# Nanobody variants against the phosphocarrier protein HPr

The target was the phosphocarrier protein HPr from unclassified Porticoccaceae.

Target sequence: MIYCQLDIINKLGLHARAATKLASTAGRFGCTIRTGKQEPLVDAKSVMSLMLMAASKGTSLVFEFDGEDEQEAQAAISELLADYFGEDE

Starting nanobody, numbered sequentially: EVQLVESGGGLVQPGGSLRLSCAASGRTSSISIMAWYRQAPGKGRELVAGISRGGSTEYADSVKGRFTISRDNAKNTLYLQMNSLRPEDTAVYYCVALRDYYSGPGGLEYSDTLYWGQGTLVTVSS

The predicted pose of the binder on its target:
Amino acid sequence: MIYCQLDIINKLGLHARAATKLASTAGRFGCTIRTGKQEPLVDAKSVMSLMLMAASKGTSLVFEFDGEDEQEAQAAISELLADYFGEDE
Amino acid sequence: EVQLVESGGGLVQPGGSLRLSCAASGRTSSISIMAWYRQAPGKGRELVAGISRGGSTEYADSVKGRFTISRDNAKNTLYLQMNSLRPEDTAVYYCVALRDYYSGPGGLEYSDTLYWGQGTLVTVSS
């Protein structure tokens, strides 16, 4: 199990397109991936749950990865957020 | 902006049913998701069910098969049909709307797009 904190740094925050990319990236891995501003955490593979967090730029999210590919999942998701979800800003 | 008014809460016996309603008014055309959250005494808020503009639904595991979320687009009204109620369903239920802000480069922020109703109390007790 990996427990870490990742920041939302893109201008638009966790809006529909960013949430879709996060859920799609998380869905590539078999481990359980959960996230949230605080407990209770939600399924990071669910676009609806991610959007409902309404996480704006500057929000710190807790991530929980639990499973065989948890290290690979953490790396991929860390890279995605650090890359502004592929957005220019 | 968006105003949300819940109704339909009350006292019901275990095994009973209730239907919650939430009337949305104001700038409702950009609402992308409507949802029900609940908060039991001494606990945090949890998502019960959500429905997207396109009709996709999600449910908390604890309510699957017992609760049904639906939306009447003509009336801008969200519903939660609650069947087979249990004492652990006792909570204040909140209607929630996410207003979808998207513009091209220059963008809008999500941080002020989530709207909450005042809550309606559901008590399941013998």
């Amino acid at each position: 199990m990996i427990y870490c904190q990742l920041d939302i740094i893109n201008k638009l925050g966790l809006h529909a397109r960013a949430a879709t990319k996060l859920a799609s990236t998380a869905g590539r891995f078999g481990c359980t991936i959960r996230t949230g501003k605080q407990e209770p955490l939600v399924d990071a593979k669910s676009v609806m749950s991610l959007m409902l967090m309404a996480a704006s730029k500057g929000t710190s999210l807790v991530f929980e990865f639990d499973g065989e590919d948890e290290q690979e999942a953490q790396a991929a998701i860390s890279e995605l957020l650090a890359d502004y979800f592929g957005e220019d800003e | 902006e968006v105003q949300l008014v819940e109704s339909g809460g009350g006292l019901v016996q275990p095994g009973g049913s209730l239907r919650l309603s939430c009337a949305a008014s104001g700038r409702t055309s950009s609402i992308s998701i409507m949802a029900w959250y609940r908060q039991a005494p001494g606990k945090g808020r949890e998502l019960v069910a959500g429905i997207s503009r396109g009709g996709s639904t999600e449910y908390a595991d604890s309510v699957k098969g017992r609760f049904t979320i639906s939306r009447d687009n003509a009336k801008n009204t969200l519903y939660l049909q609650m069947n087979s109620l249990r004492p652990e369903d006792t909570a204040v239920y909140y209607c929630v709307a996410l207003r979808d802000y998207y513009s091209g480069p220059g963008g809008l922020e999500y941080s002020d797009t989530l709207y909450w109703g005042q809550g309606t109390l559901v008590t399941v007790s013998s």

All structures and binding changes described here were predicted by computation, and none was measured.

## A35F

Ala35 in binder CDR1, which rested against target Leu52, was replaced with phenylalanine. With A35F in place, the binder was predicted to underperform the starting design, which remained the template. No reliable pose emerged, so the cause was uncertain, although the ring may have been too large for the space beside Leu52.

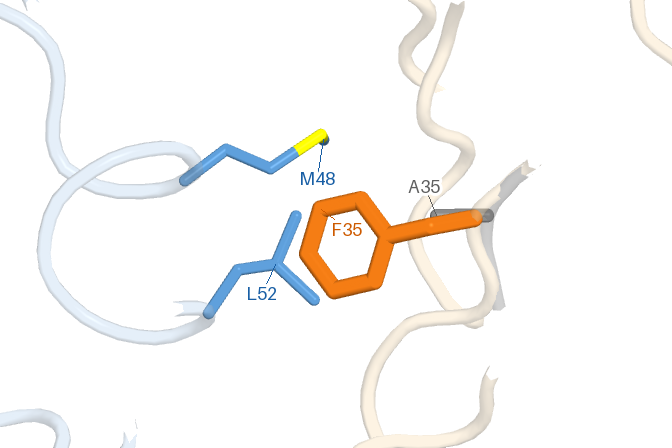
A35F laid onto the template's pose, with the old side chain in gray, the new one in orange and target Met48 and Leu52 in blue. These views use one predicted model apiece and draw its polar contacts as dashes; the discussion ignores those that don't recur across predictions.

## S111N

Ser111 in CDR3, which grazed target Ser56, was changed to asparagine. In predicted binding, variant and template tied. Asn111 made no lasting target contact, suggesting that the serine's light touch had contributed little. Serine was retained.

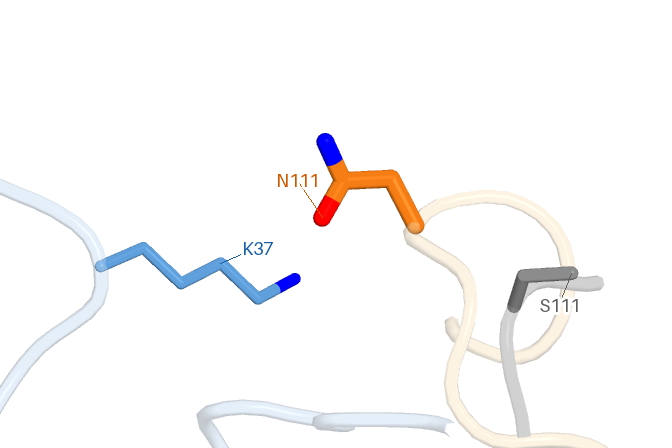
S111N near target Lys37, with the template laid onto the variant's pose.

## Y102V

Valine replaced CDR3 Tyr102, which lay against target Leu12. If tested, Y102V would be expected to come out level with the template. Val102 had no stable contact with the target, so the aromatic packing appeared dispensable in this background. The template was unchanged.

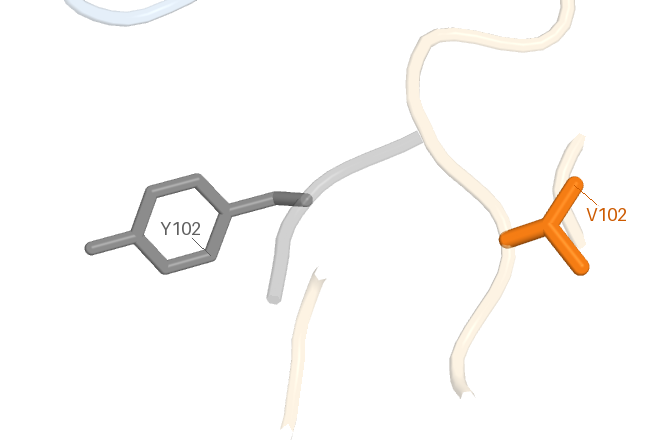
Y102V with the template laid onto the variant's pose and no target residue near enough to draw.

## S56Y

Binder Ser56 in CDR2, which brushed target Met48, became tyrosine. The sequence containing S56Y was predicted to bind with unchanged tightness. Tyr56 packed against Met48, but perhaps too peripherally to matter, and it was not carried forward.

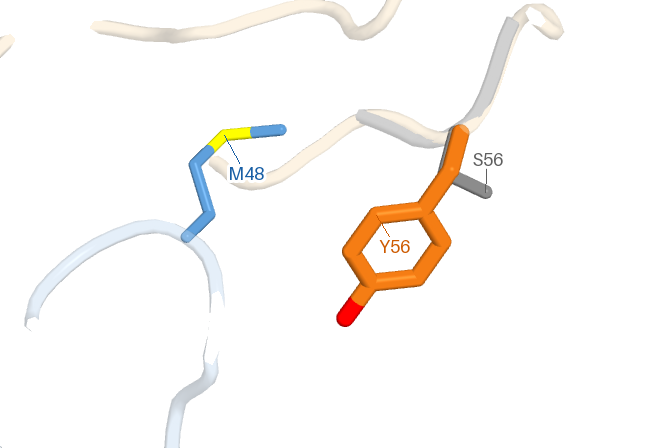
S56Y beside target Met48.

## D112P

Asp112 in CDR3, which had no persistent target contact, was replaced with proline. With D112P in place, the modelled binder appeared to outbind the template. Pro112 packed against target loop residues Ala54 and Ser56. Proline removes a charge, offers a nonpolar ring and restricts the backbone, any of which may have helped CDR3 settle against this loop. The variant became the template.

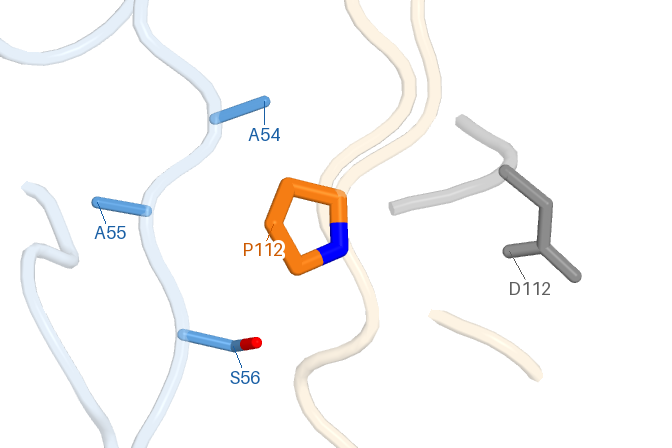
D112P with target Ala54, Ala55 and Ser56, the earlier binder laid onto the variant's pose.

## G50I

Isoleucine replaced CDR2 Gly50, which only skimmed target Met48. The computed binding comparison favored the template, which was kept. Ile50 contacted target helix residues Met48, Ser49 and Leu52, so the added contact brought no benefit. A branched side chain may have crowded a helix that glycine allowed to approach closely.

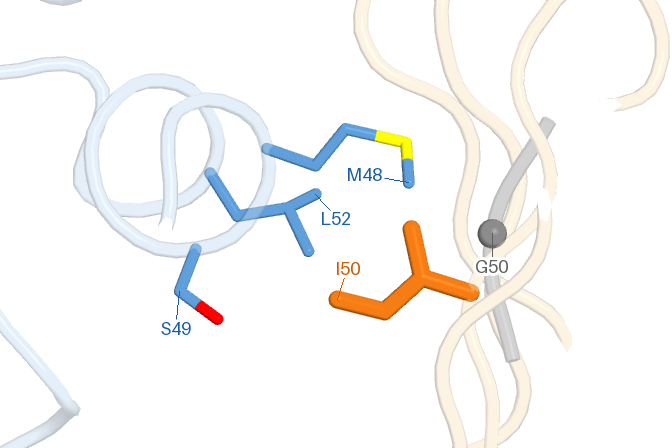
G50I with target Met48, Ser49 and Leu52.

## G50V

The same glycine, at the edge of target Met48, was changed to valine. In a test, G50V would be expected to fall behind the template. Val50 packed against target Met48 and Leu52, and binder Ala35 gained contact with Leu52. Even this smaller branched residue probably took up room needed by the helix, and glycine was retained.

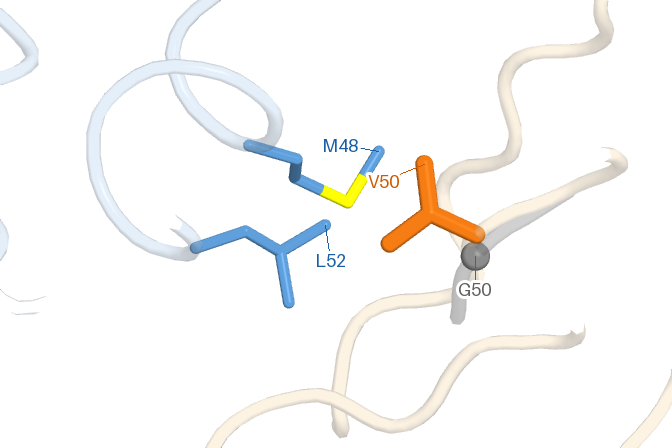
G50V with target Met48 and Leu52.

## I33W

Ile33 in CDR1, nestled against target Met48, Met51 and Leu52, was replaced with tryptophan. The sequence containing I33W was predicted to bind far more loosely and was set aside. Trp33 kept both methionines and reached target Val47, but lost Leu52. Elsewhere, binder Leu47 gained packing against Met48, while binder Tyr102 gained packing against target Leu12 and a hydrogen bond to target His15. These scattered changes suggested that the bulky indole shifted the binder and spoiled a close aliphatic fit.

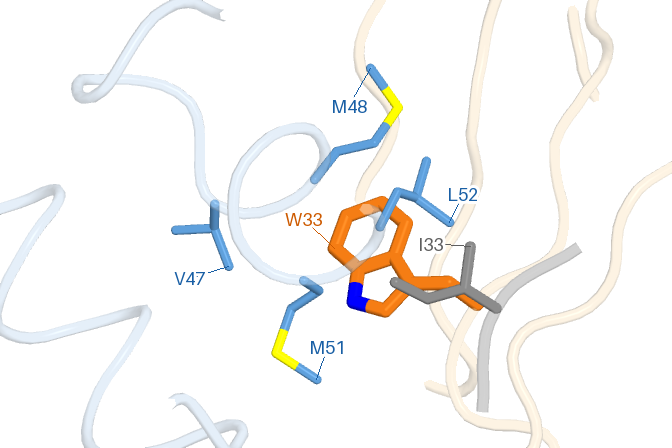
I33W with target Val47, Met48, Met51 and Leu52.

## S56F

Binder Ser56, in marginal contact with target Met48, was changed to phenylalanine. With S56F in place, the binder was predicted to match the template. Phe56 lay against Met48 as tyrosine had, implying that a ring here added little with or without a hydroxyl. Serine stayed.

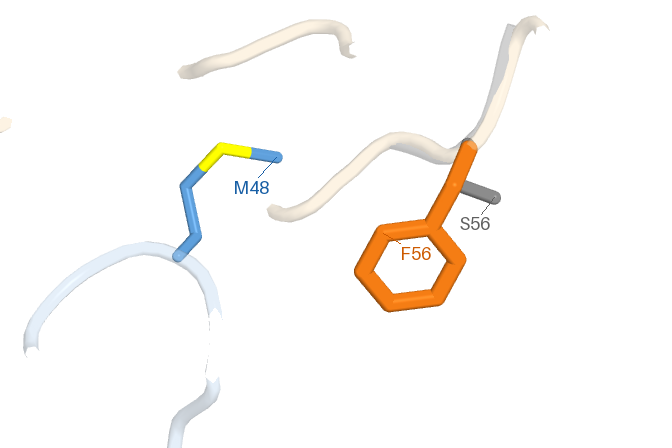
S56F beside target Met48.

## G54D

Aspartate replaced CDR2 Gly54, which had no regular partner on the target. Computed binding gave neither variant nor template the advantage. Asp54 also stayed clear of the target, its charge presumably facing solvent. The substitution was not adopted.

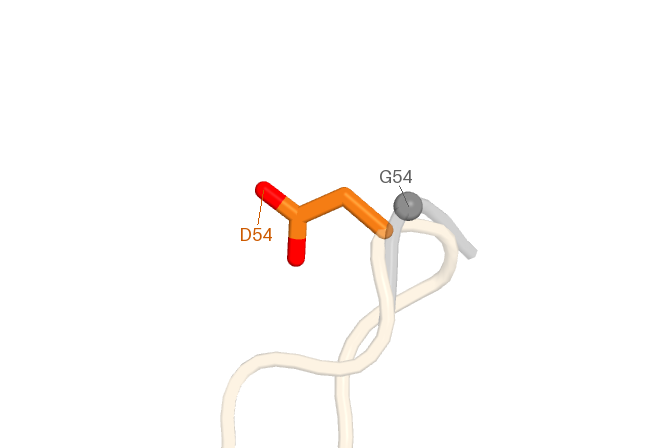
G54D, with no target residue close enough to draw.

## S52D

Binder Ser52 in CDR2, which lightly touched target Met48, became aspartate. If assayed, S52D would be expected to finish even with the template. Asp52 kept the same faint contact, and its carboxylate probably remained exposed enough to be tolerated. The template stood.

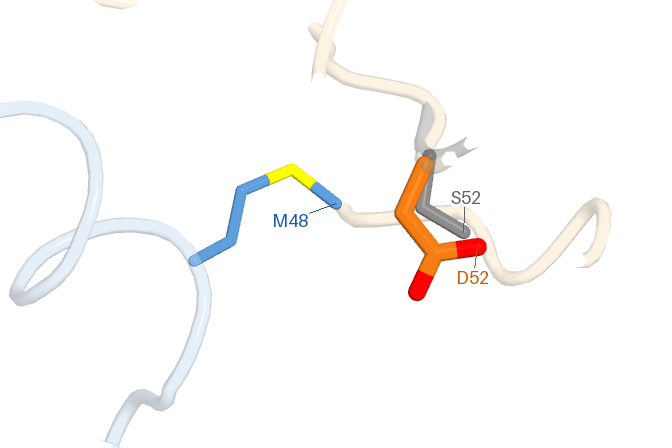
S52D beside target Met48.

## S52G

The same serine, bordering target Met48, was reduced to glycine. The resulting sequence was predicted to bind as tightly as the template. Gly52 still grazed Met48, suggesting that the serine hydroxyl was not needed. This substitution was not carried forward either.

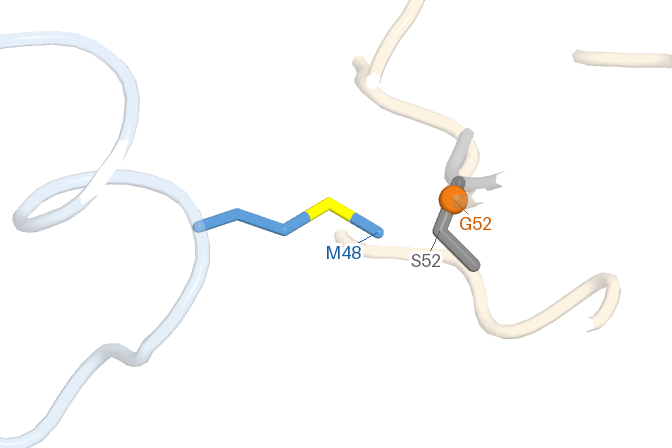
S52G beside target Met48.

## Y101I

Tyr101 in CDR3, which made no sustained target contact, was replaced with isoleucine. With Y101I in place, the binder was predicted to outbind the template. Ile101 did not engage the target either, but neighboring Tyr102 gained packing against target Leu12. An indirect effect on loop shape was plausible, although the neutral Y102V result argued against that contact as the whole explanation. The variant, which also carried D112P, became the template.

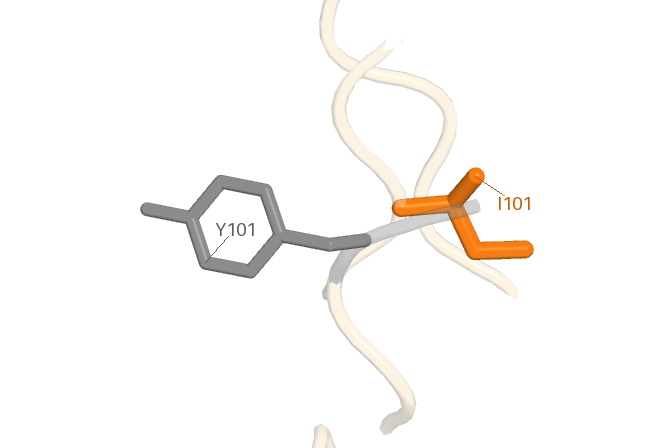
Y101I, with no target residue within drawing range.

## S52V

Valine replaced binder Ser52, which sat at the fringe of target Met48. In predicted binding, the advantage went to the template, which was retained. Val52 touched Met48 just as lightly, while binder Tyr102 lost its packing against target Leu12. Because aspartate and glycine were tolerated here, valine's branching next to the backbone may have disturbed CDR2 or the binder's seating.

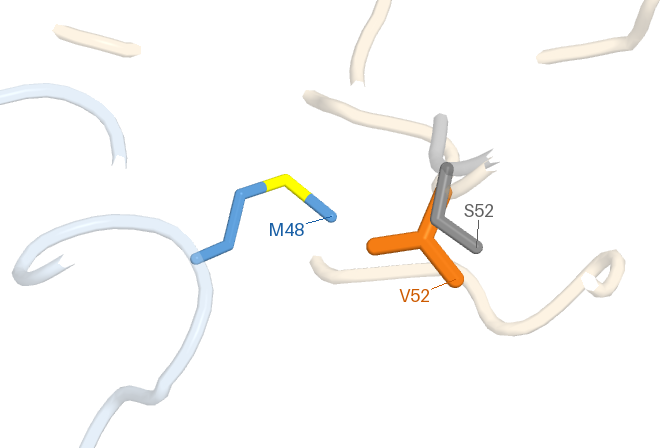
S52V beside target Met48.

## G50R

Binder Gly50, with its slight contact to target Met48, was changed to arginine. If tested, G50R would be expected to come out far behind the template. The variant could not be placed on the target with confidence and was dropped. Together with the isoleucine and valine results, this suggested a shortage of space, probably made worse by a charge beside a nonpolar surface.

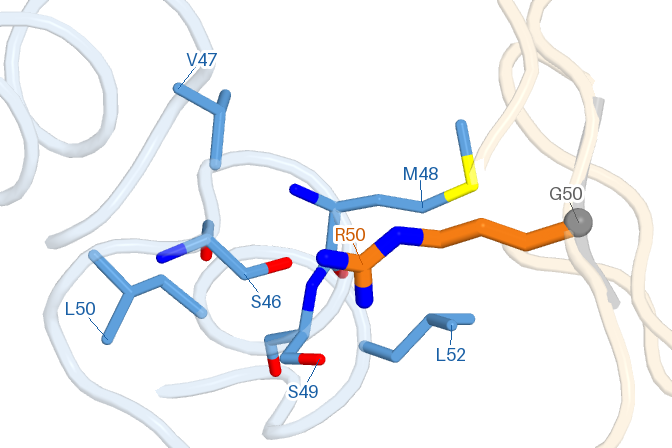
G50R laid onto the template's pose, with target Ser46, Val47, Met48, Ser49, Leu50 and Leu52.

## G107V

Gly107 in CDR3, which brushed target Leu12, became valine. The sequence containing G107V was predicted to bind more loosely. Val107 grazed target Lys11 instead, and binder Tyr102 lost its packing against Leu12. Glycine may have permitted a loop conformation that valine disfavors, and it was retained.

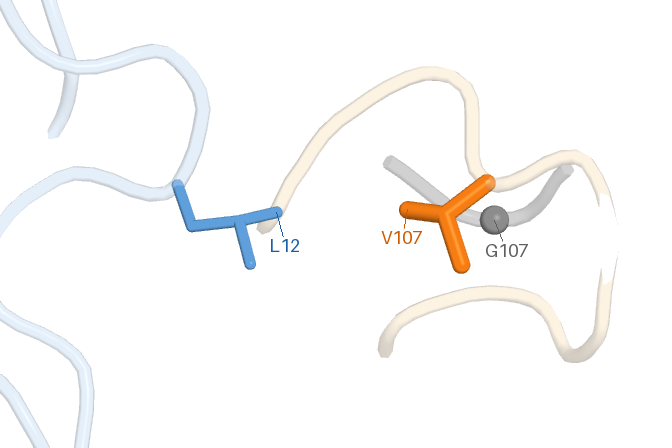
G107V beside target Leu12.

## D112P with Y101I

The best design carried D112P and Y101I. It was predicted to bind far better than the starting nanobody, and its interface was modelled with moderate confidence.

Final sequence: EVQLVESGGGLVQPGGSLRLSCAASGRTSSISIMAWYRQAPGKGRELVAGISRGGSTEYADSVKGRFTISRDNAKNTLYLQMNSLRPEDTAVYYCVALRDIYSGPGGLEYSPTLYWGQGTLVTVSS

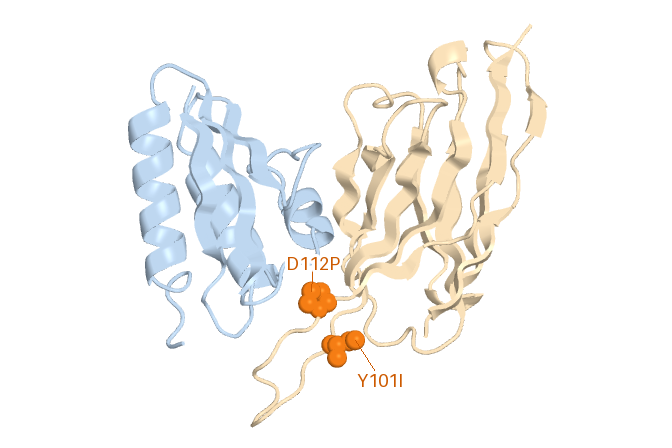
The final complex, with the target in pale blue, the binder in pale orange and the side chains changed by D112P and Y101I as orange spheres.

The predictions favored a largely nonpolar binder surface against the target's helical Met48, Met51 and Leu52. Binder Ile33 touched all three, Leu98 met Met51, and Leu114 joined framework residues Tyr37 and Leu47 against Leu52. Binder Glu58 lay against Met48 and hydrogen-bonded to target Ser46. CDR3 covered the target's loops, with Leu108 on Lys11, Tyr102 on Leu12, Tyr110 on Leu12 and His15, and Pro112 on Ala54. Most of these binder positions were never varied, so their preferences remained untested.

Among the binder side chains compared, the predictions favored isoleucine over an aromatic ring at positions 33 and 101, proline at 112, alanine at 35, and glycine at 50 and 107. They disfavored added bulk at 33, 35, 50 and 107, especially Trp33 and Arg50, as well as valine at 52. The substitutions tried at 54, 56, 102 and 111 made little difference. Extra contacts alone did not reliably improve predicted binding, which appeared to depend more on leaving room for the target helix and on the fit of CDR3.